# Minibinder mutations against an Emiliania huxleyi Apple domain

The target is an Apple domain-containing protein from Emiliania huxleyi.

Target sequence: MELTTGFAAITVLPAGTGFCADDNGSKCKELGREFHKGDYGVARFACRQLCEAWRGCQAVELLRLHKAYTLCKVCGSAATRTNKAPANNVECLTYKD

Starting binder sequence: LKITPENLDEIEKIFEYVLKKGLAGIKQAIALYEFLQKVLKESKPSEVSRRMRRIIRRRIRRLRRLFRRFRRSDRRARRILQ

Predicted starting complex, target first:
Amino acid sequence: MELTTGFAAITVLPAGTGFCADDNGSKCKELGREFHKGDYGVARFACRQLCEAWRGCQAVELLRLHKAYTLCKVCGSAATRTNKAPANNVECLTYKD
Amino acid sequence: LKITPENLDEIEKIFEYVLKKGLAGIKQAIALYEFLQKVLKESKPSEVSRRMRRIIRRRIRRLRRLFRRFRRSDRRARRILQ
């Protein structure tokens, strides 16, 4: 069951290090993206909040381009595993149990 | 600073997204501008090629055009141009 408001029933769980992928290995179905300036921890938190506010978001991909610059990608597809990033600079976070 | 072919593609998509948003994307456009300037200043030739630097400079010029368009509407855009 997908939740639309309140956010009380969705728990943020890390899917792992790398690009978000579903059970079939299919990559993130991108709904949108944001470019964040700031510490990675701050960007990571902001990216999670963005997903909570974005209808249909099921996961986020965080691509660290620099210590102070992070790309947040909002995914409309389930993320149950990860595909390894060549530079180990990608994290996948999911809201599924 | 690492600019891989994969990262460059993602940066291009950010660039297109930000330009499409106009004034609403100005904060992200400023962040992208600052990042690209940092890449030019801090990267070594082995990290970012001459061709890549030309592309980045072209992107920076386009972002400055966006800032000029909104300089009367956004103090941050005006400050960047100075």

Every structure and every change in binding here is a computer prediction, with nothing measured at the bench.

## 1. Binder positions 6 and 28

We begin with p.Glu6His + p.Gln28Glu, which is computed to be strongly unfavorable. In the starting design, our current lead, Glu6 of helix 1 rests against target Phe19, while Gln28 of helix 2 touches target Glu34 and hydrogen-bonds to the backbone of target Phe35. The mutant cannot be placed reliably. A new negative charge beside target Glu34 may be responsible, but we cannot separate the mutations, and both are dropped.

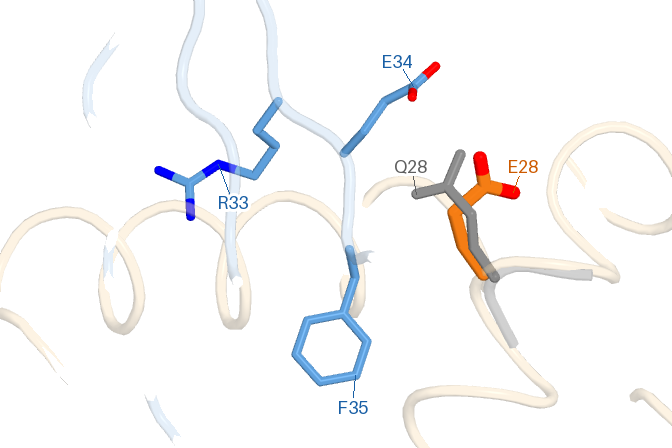
Here p.Gln28Glu is overlaid on the earlier pose near target Arg33, Glu34 and Phe35, with the old side chain gray, the new one orange and target residues blue. Dashes in these pictures mark polar contacts in a single prediction; only those that persist from model to model count as bonds in the text.

## 2. Binder position 35

On its own, p.Phe35Gln is computed to be highly unfavorable. The binder's Phe35, on helix 2, nestles among target Phe35, Leu65, His66 and Tyr69. Glutamine offers this largely hydrophobic patch a polar amide in place of a ring, which probably explains why no dependable complex emerges. Phenylalanine stays.

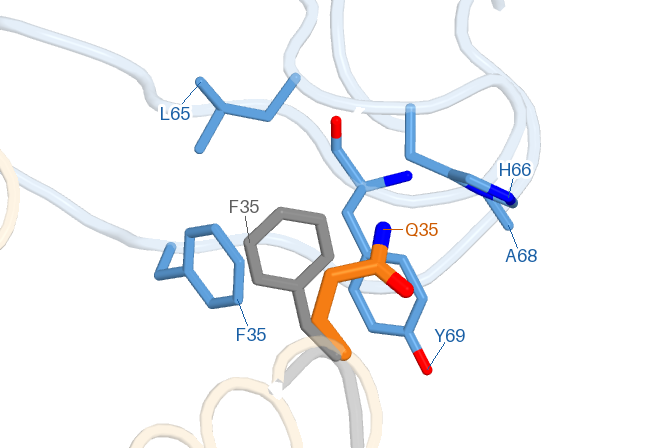
The p.Phe35Gln mutation is superimposed on the earlier pose among target Phe35, Leu65, His66 and Tyr69.

## 3. Binder positions 11 and 35

For p.Ile11Ala + p.Phe35Tyr, the computed effect is very unfavorable. Ile11, on helix 1, only grazes target Leu65, and tyrosine preserves the ring at binder position 35, yet the binding mode becomes uncertain. The added hydroxyl may fit poorly, or alanine may weaken the binder's own core. We keep neither.

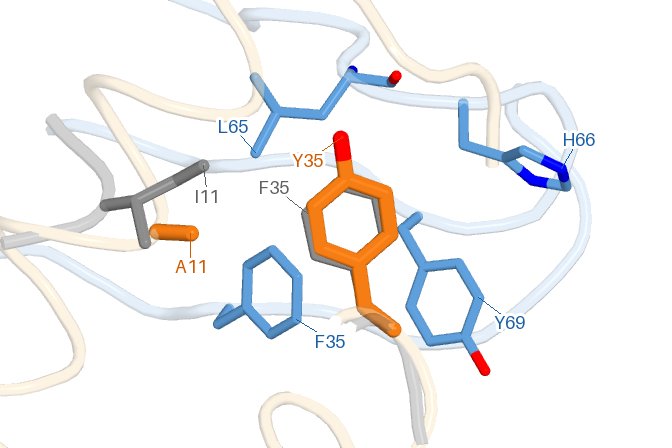
Both p.Ile11Ala and p.Phe35Tyr are overlaid on the earlier pose, with target Phe35, Leu65, His66 and Tyr69.

## 4. Binder position 34

Next, p.Glu34Trp is computed to be strongly unfavorable. The binder's Glu34, on helix 2, forms a salt bridge with target Lys37. Tryptophan is bulky and neutral, and losing that charge pair plausibly explains why the mutant finds no convincing position. The current lead stands.

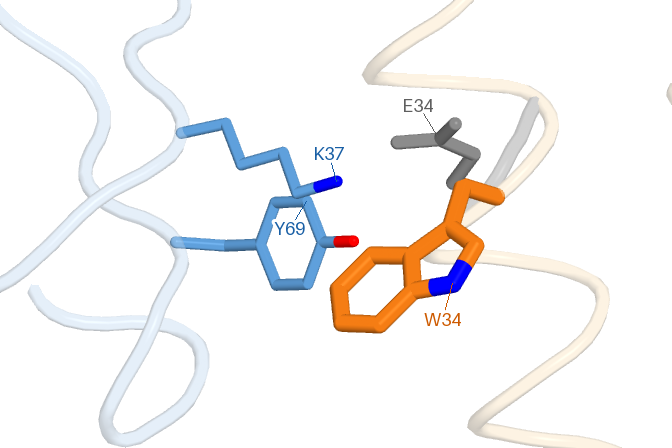
The p.Glu34Trp mutation is laid over the earlier pose beside target Lys37 and Tyr69.

## 5. Binder position 31

With p.Ala31Ile, the computed change is favorable. Alanine at this helix 2 position reaches only target Phe35. Isoleucine keeps that contact and extends to target Lys37 and Tyr69, while binder Gln28 now also leans on target Phe35. The larger hydrophobic side chain seems to fill space that alanine leaves empty. This mutant becomes the current lead.

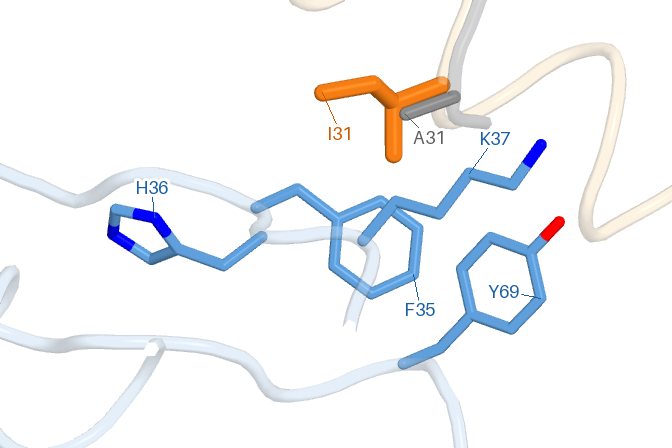
We see p.Ala31Ile with target Phe35, His36, Lys37 and Tyr69.

## 6. Binder positions 10 and 31

The pair p.Glu10Lys + p.Ile31Ser is computed to be severely unfavorable. Glu10, on helix 1, makes salt bridges with target Arg33 and Lys73, has a backbone hydrogen bond with that arginine, and lies against target Leu63 and Leu71. Lysine reverses its charge, while serine removes the hydrophobic bulk we just added. Either could account for the unresolved binding mode, and both are discarded.

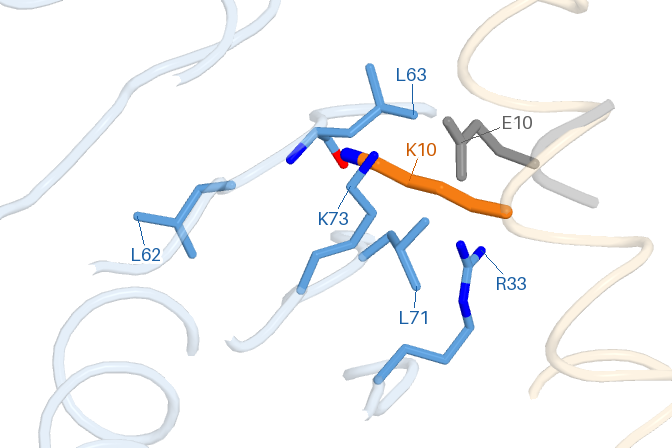
The p.Glu10Lys mutation is overlaid on the earlier pose near target Arg33, Leu63, Leu71 and Lys73.

## 7. Binder position 1

Now p.Leu1Met, which is computed to be highly unfavorable. Leu1 sits in the binder's opening loop, touching target His66. Methionine is similarly hydrophobic, yet the mutant has no trustworthy placement. The contacts do not explain so large an effect, and the current lead keeps leucine.

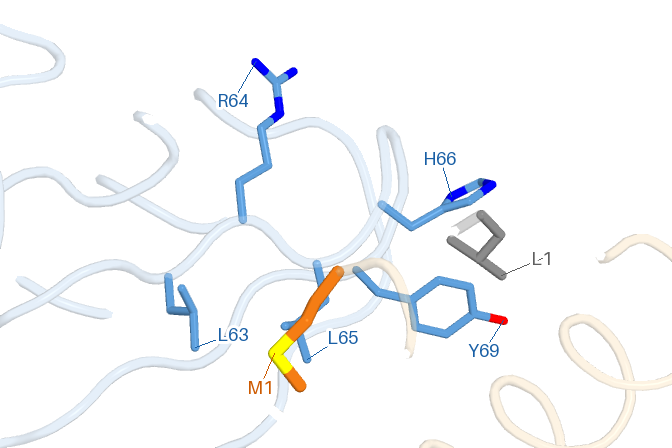
Here p.Leu1Met is superimposed on the earlier pose beside target Leu65, His66 and Tyr69.

## 8. Binder positions 1 and 35

Combining p.Leu1Val + p.Phe35Met gives a strongly unfavorable computed result. Valine shortens the side chain facing target His66, and methionine puts a flexible chain where a flat ring meets target Phe35 and Tyr69. No clear complex is predicted. Hydrophobicity alone may be insufficient at binder position 35, though valine could also be responsible. Neither goes forward.

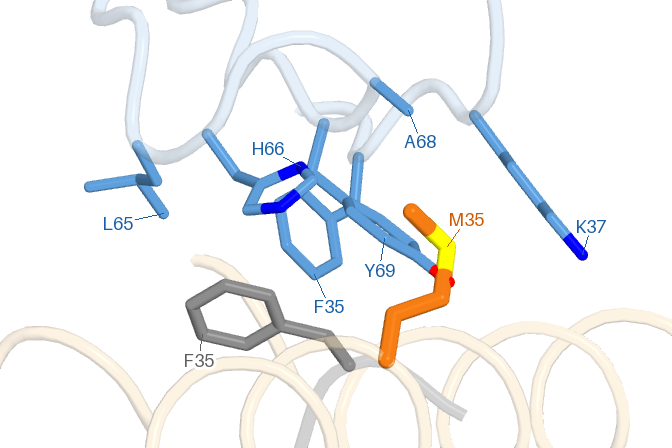
The p.Phe35Met mutation is laid over the earlier pose among target Phe35, Leu65, His66 and Tyr69.

## 9. Binder positions 1 and 14

The mutant p.Leu1Ile + p.Ile14His is computed to be favorable. Ile1 retains the contact with target His66. On helix 1, His14 keeps isoleucine's partners, target Phe35 and Leu71, and adds target Arg33 and Glu34. A polar ring may suit this boundary between hydrophobic and charged surface.

Meanwhile, binder Ile11 settles against target Leu65, binder Glu10 leaves target Leu71, and binder Lys13 parts from target Arg33, perhaps easing repulsion between positive charges. We cannot divide the credit, and both mutations enter the current lead.

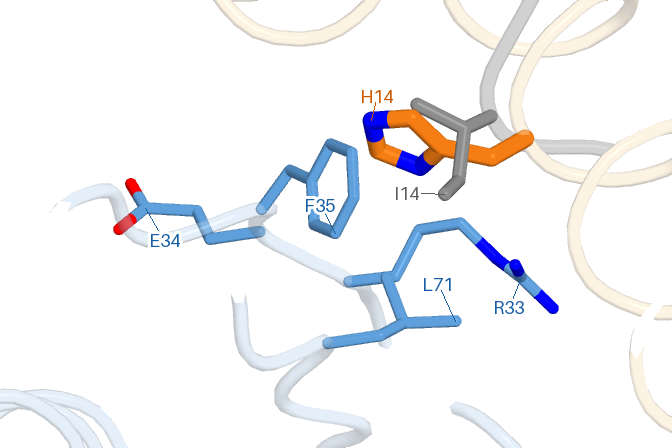
We see p.Ile14His with target Arg33, Glu34, Phe35 and Leu71.

## 10. Binder position 17

The substitution p.Tyr17His is computed to be roughly neutral. Either ring, projecting from helix 1, lies against target Arg33, which suggests some tolerance here. Binder Ile11 loses its contact with target Leu65 at no evident cost. The current lead retains tyrosine.

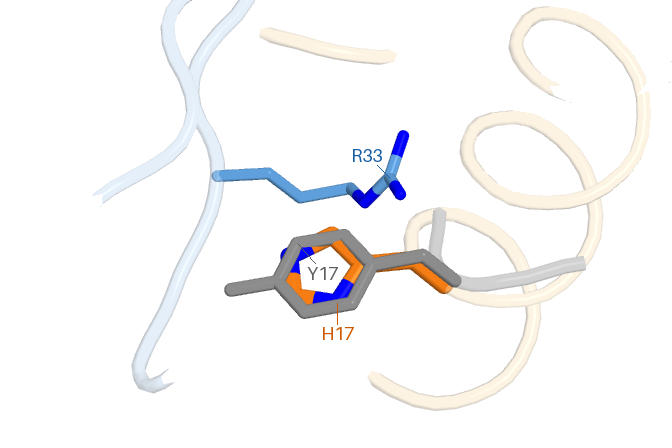
The p.Tyr17His mutation appears beside target Arg33.

## 11. Binder positions 6 and 32

For p.Glu6Ala + p.Leu32Lys, the computed outcome is very unfavorable. In the current lead, Glu6 touches target Pro86, and Leu32 of helix 2 rests against target Phe35. Alanine shortens the former, and lysine brings charge to a hydrophobic contact. Either might explain why the mutant cannot be positioned with confidence, and we retain neither.

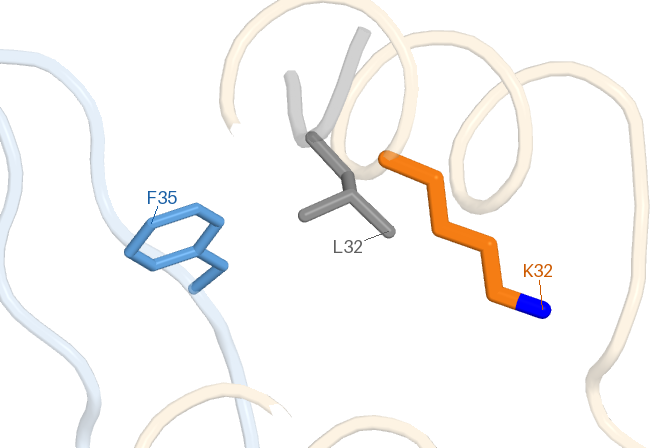
Here p.Leu32Lys is overlaid on the earlier pose next to target Phe35.

## 12. Binder positions 34 and 35

Together, p.Glu34Ile + p.Phe35Trp are computed to be strongly unfavorable. Isoleucine cannot form the salt bridge to target Lys37, and tryptophan may be too large for the space between target Phe35, Leu65 and Tyr69. Again the binding mode is uncertain. This fits the earlier mutants at both positions without isolating either cause, and the current lead is unchanged.

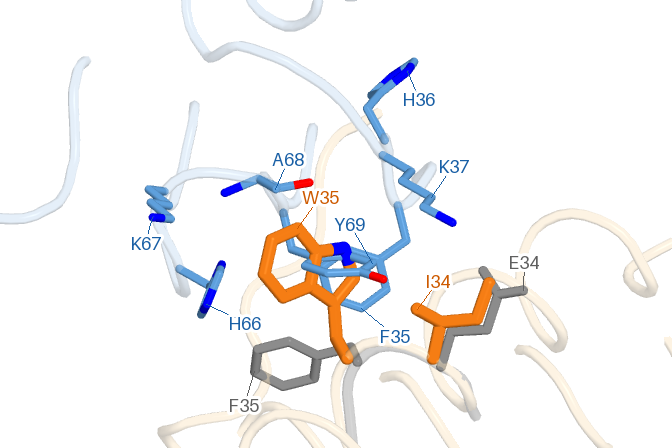
Both p.Glu34Ile and p.Phe35Trp are superimposed on the earlier pose near target Phe35, Lys37, His66 and Tyr69.

## 13. Binder position 7

Here p.Asn7Arg is computed to be unfavorable. In the current lead, Asn7 of helix 1 touches target Leu65 and hydrogen-bonds to target Asn89. Arginine keeps only the leucine contact. Binder Glu6, Ile11 and Phe35 also lose touch with target Pro86, Leu65 and His66, respectively. The long, charged side chain may nudge the interface out of place, so we set it aside.

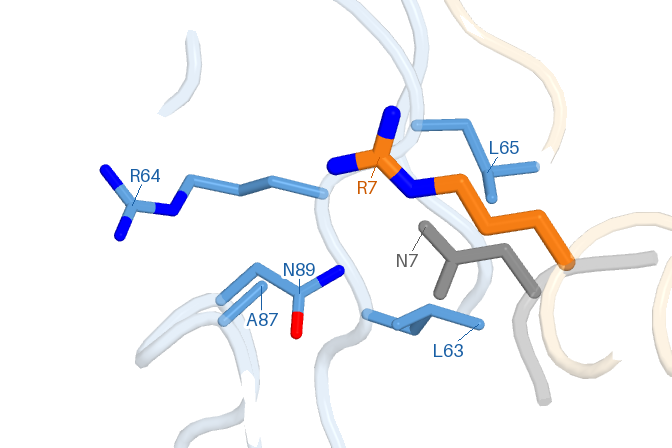
We see p.Asn7Arg with target Leu63, Leu65, Ala87 and Asn89.

## 14. Binder positions 7 and 8

The computed effect of p.Asn7Glu + p.Leu8Phe is severely unfavorable, with no reliable complex to inspect. Glutamate brings length and charge next to target Leu65. Leu8, also on helix 1, has no consistent target contact, so phenylalanine might instead disturb the binder's fold. Both mutations are dropped.

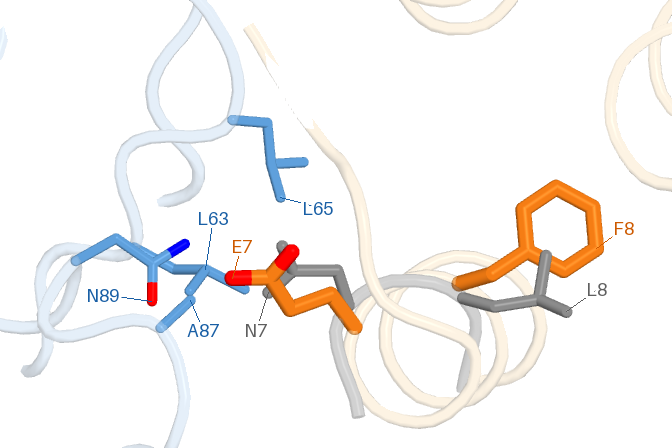
Both p.Asn7Glu and p.Leu8Phe are laid over the earlier pose near target Leu63, Leu65, Ala87 and Asn89.

## 15. Binder positions 1 and 7

Now p.Ile1Met + p.Asn7Ala is computed to be favorable. Met1 still meets target His66. Ala7 gives up the hydrogen bond to target Asn89 and only brushes target Leu63 and Leu65. Binder Glu10 regains target Leu71, while binder Ile11 and Phe35 lose target Leu65 and His66, respectively.

A small, helix-friendly residue may fit best at position 7, although alanine is not tested alone. Notice too that Met1 is highly unfavorable in mutant 7, so its predicted effect appears to depend on the surrounding sequence. Both mutations join the current lead.

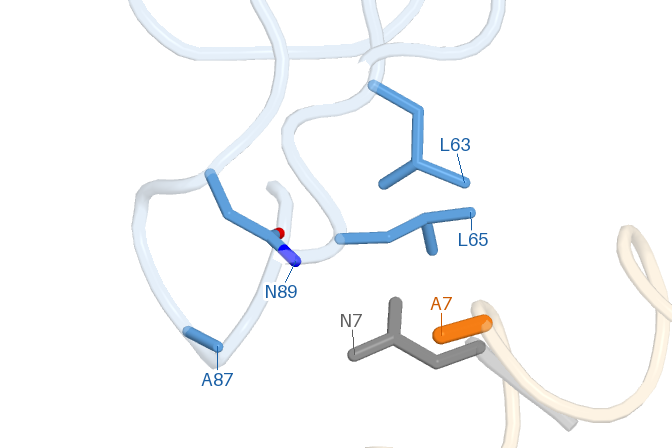
The p.Asn7Ala mutation appears with target Leu63, Leu65, Ala87 and Asn89.

## 16. Binder positions 14 and 28

With p.His14Gln + p.Gln28Tyr, the computed change is strongly unfavorable. Gln14 holds on to target Phe35 and Leu71 but loses target Arg33 and Glu34. Tyr28 still touches target Glu34 and Phe35, but trades the hydrogen bond to the latter's backbone for one to the glutamate. Binder Ile11 and Ile31 regain target Leu65 and Lys37, respectively. The losses apparently outweigh these gains, and we adopt neither mutation.

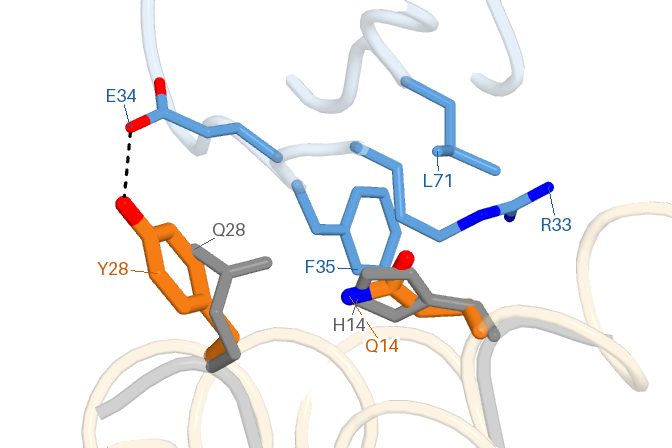
We see p.His14Gln + p.Gln28Tyr with target Arg33, Glu34, Phe35 and Leu71.

## 17. Binder positions 1 and 10

The pair p.Met1Ser + p.Glu10Trp is computed to be highly unfavorable. Serine offers target His66 little surface. Tryptophan removes a negative charge near target Glu30, but also forfeits the salt bridges to target Arg33 and Lys73. Either mutation could explain the lack of a credible placement, and the current lead stays.

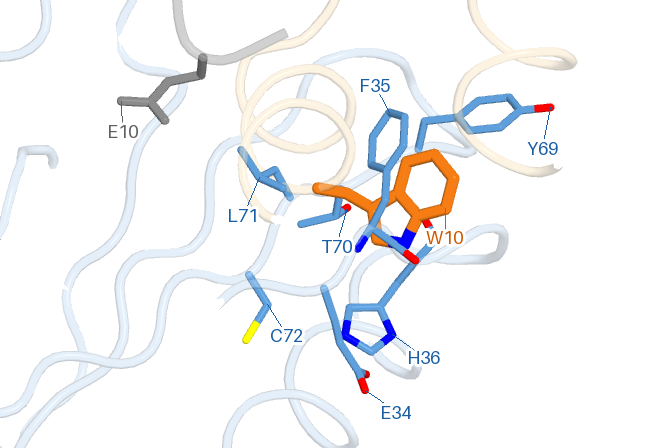
The p.Glu10Trp mutation is overlaid on the earlier pose near target Glu34, Phe35, Tyr69 and Leu71.

## What this target wants

The best design is mutant 15, which differs from the start by p.Leu1Met + p.Asn7Ala + p.Ile14His + p.Ala31Ile. Its computed binding is far more favorable, and its interface is predicted with confidence.

Final binder sequence: MKITPEALDEIEKHFEYVLKKGLAGIKQAIILYEFLQKVLKESKPSEVSRRMRRIIRRRIRRLRRLFRRFRRSDRRARRILQ

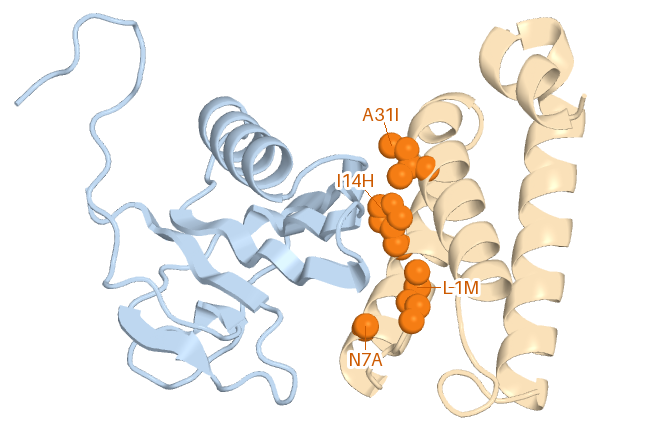
The final complex shows the target in pale blue, the binder in pale orange and the side chains that differ from the start as orange spheres.

The predictions favor hydrophobic cover for target Phe35, supplied by binder Ile31, Leu32 and Phe35. Isoleucine at 31 is the only gain isolated by a single mutation, and every mutant replacing the binder's phenylalanine fares much worse.

Around that patch, they favor acidic side chains at binder positions 10 and 34, the former facing target Arg33 and Lys73, the latter target Lys37. Binder Gln28 supplies a hydrogen bond to the target backbone, His14 spans polar and hydrophobic surface, and either tyrosine or histidine serves at 17. At the edges, binder Glu6 meets target Phe19 and Pro86, while binder Met1, Lys38 and Glu42 gather around target His66.

The predictions argue against removing the salt bridges, putting charged or strongly polar groups into the hydrophobic patch, and placing long, charged residues at binder position 7, where the best design has alanine. Many of these preferences rest on paired mutations and remain tentative, especially at position 1, where even a conservative swap seems to depend on context.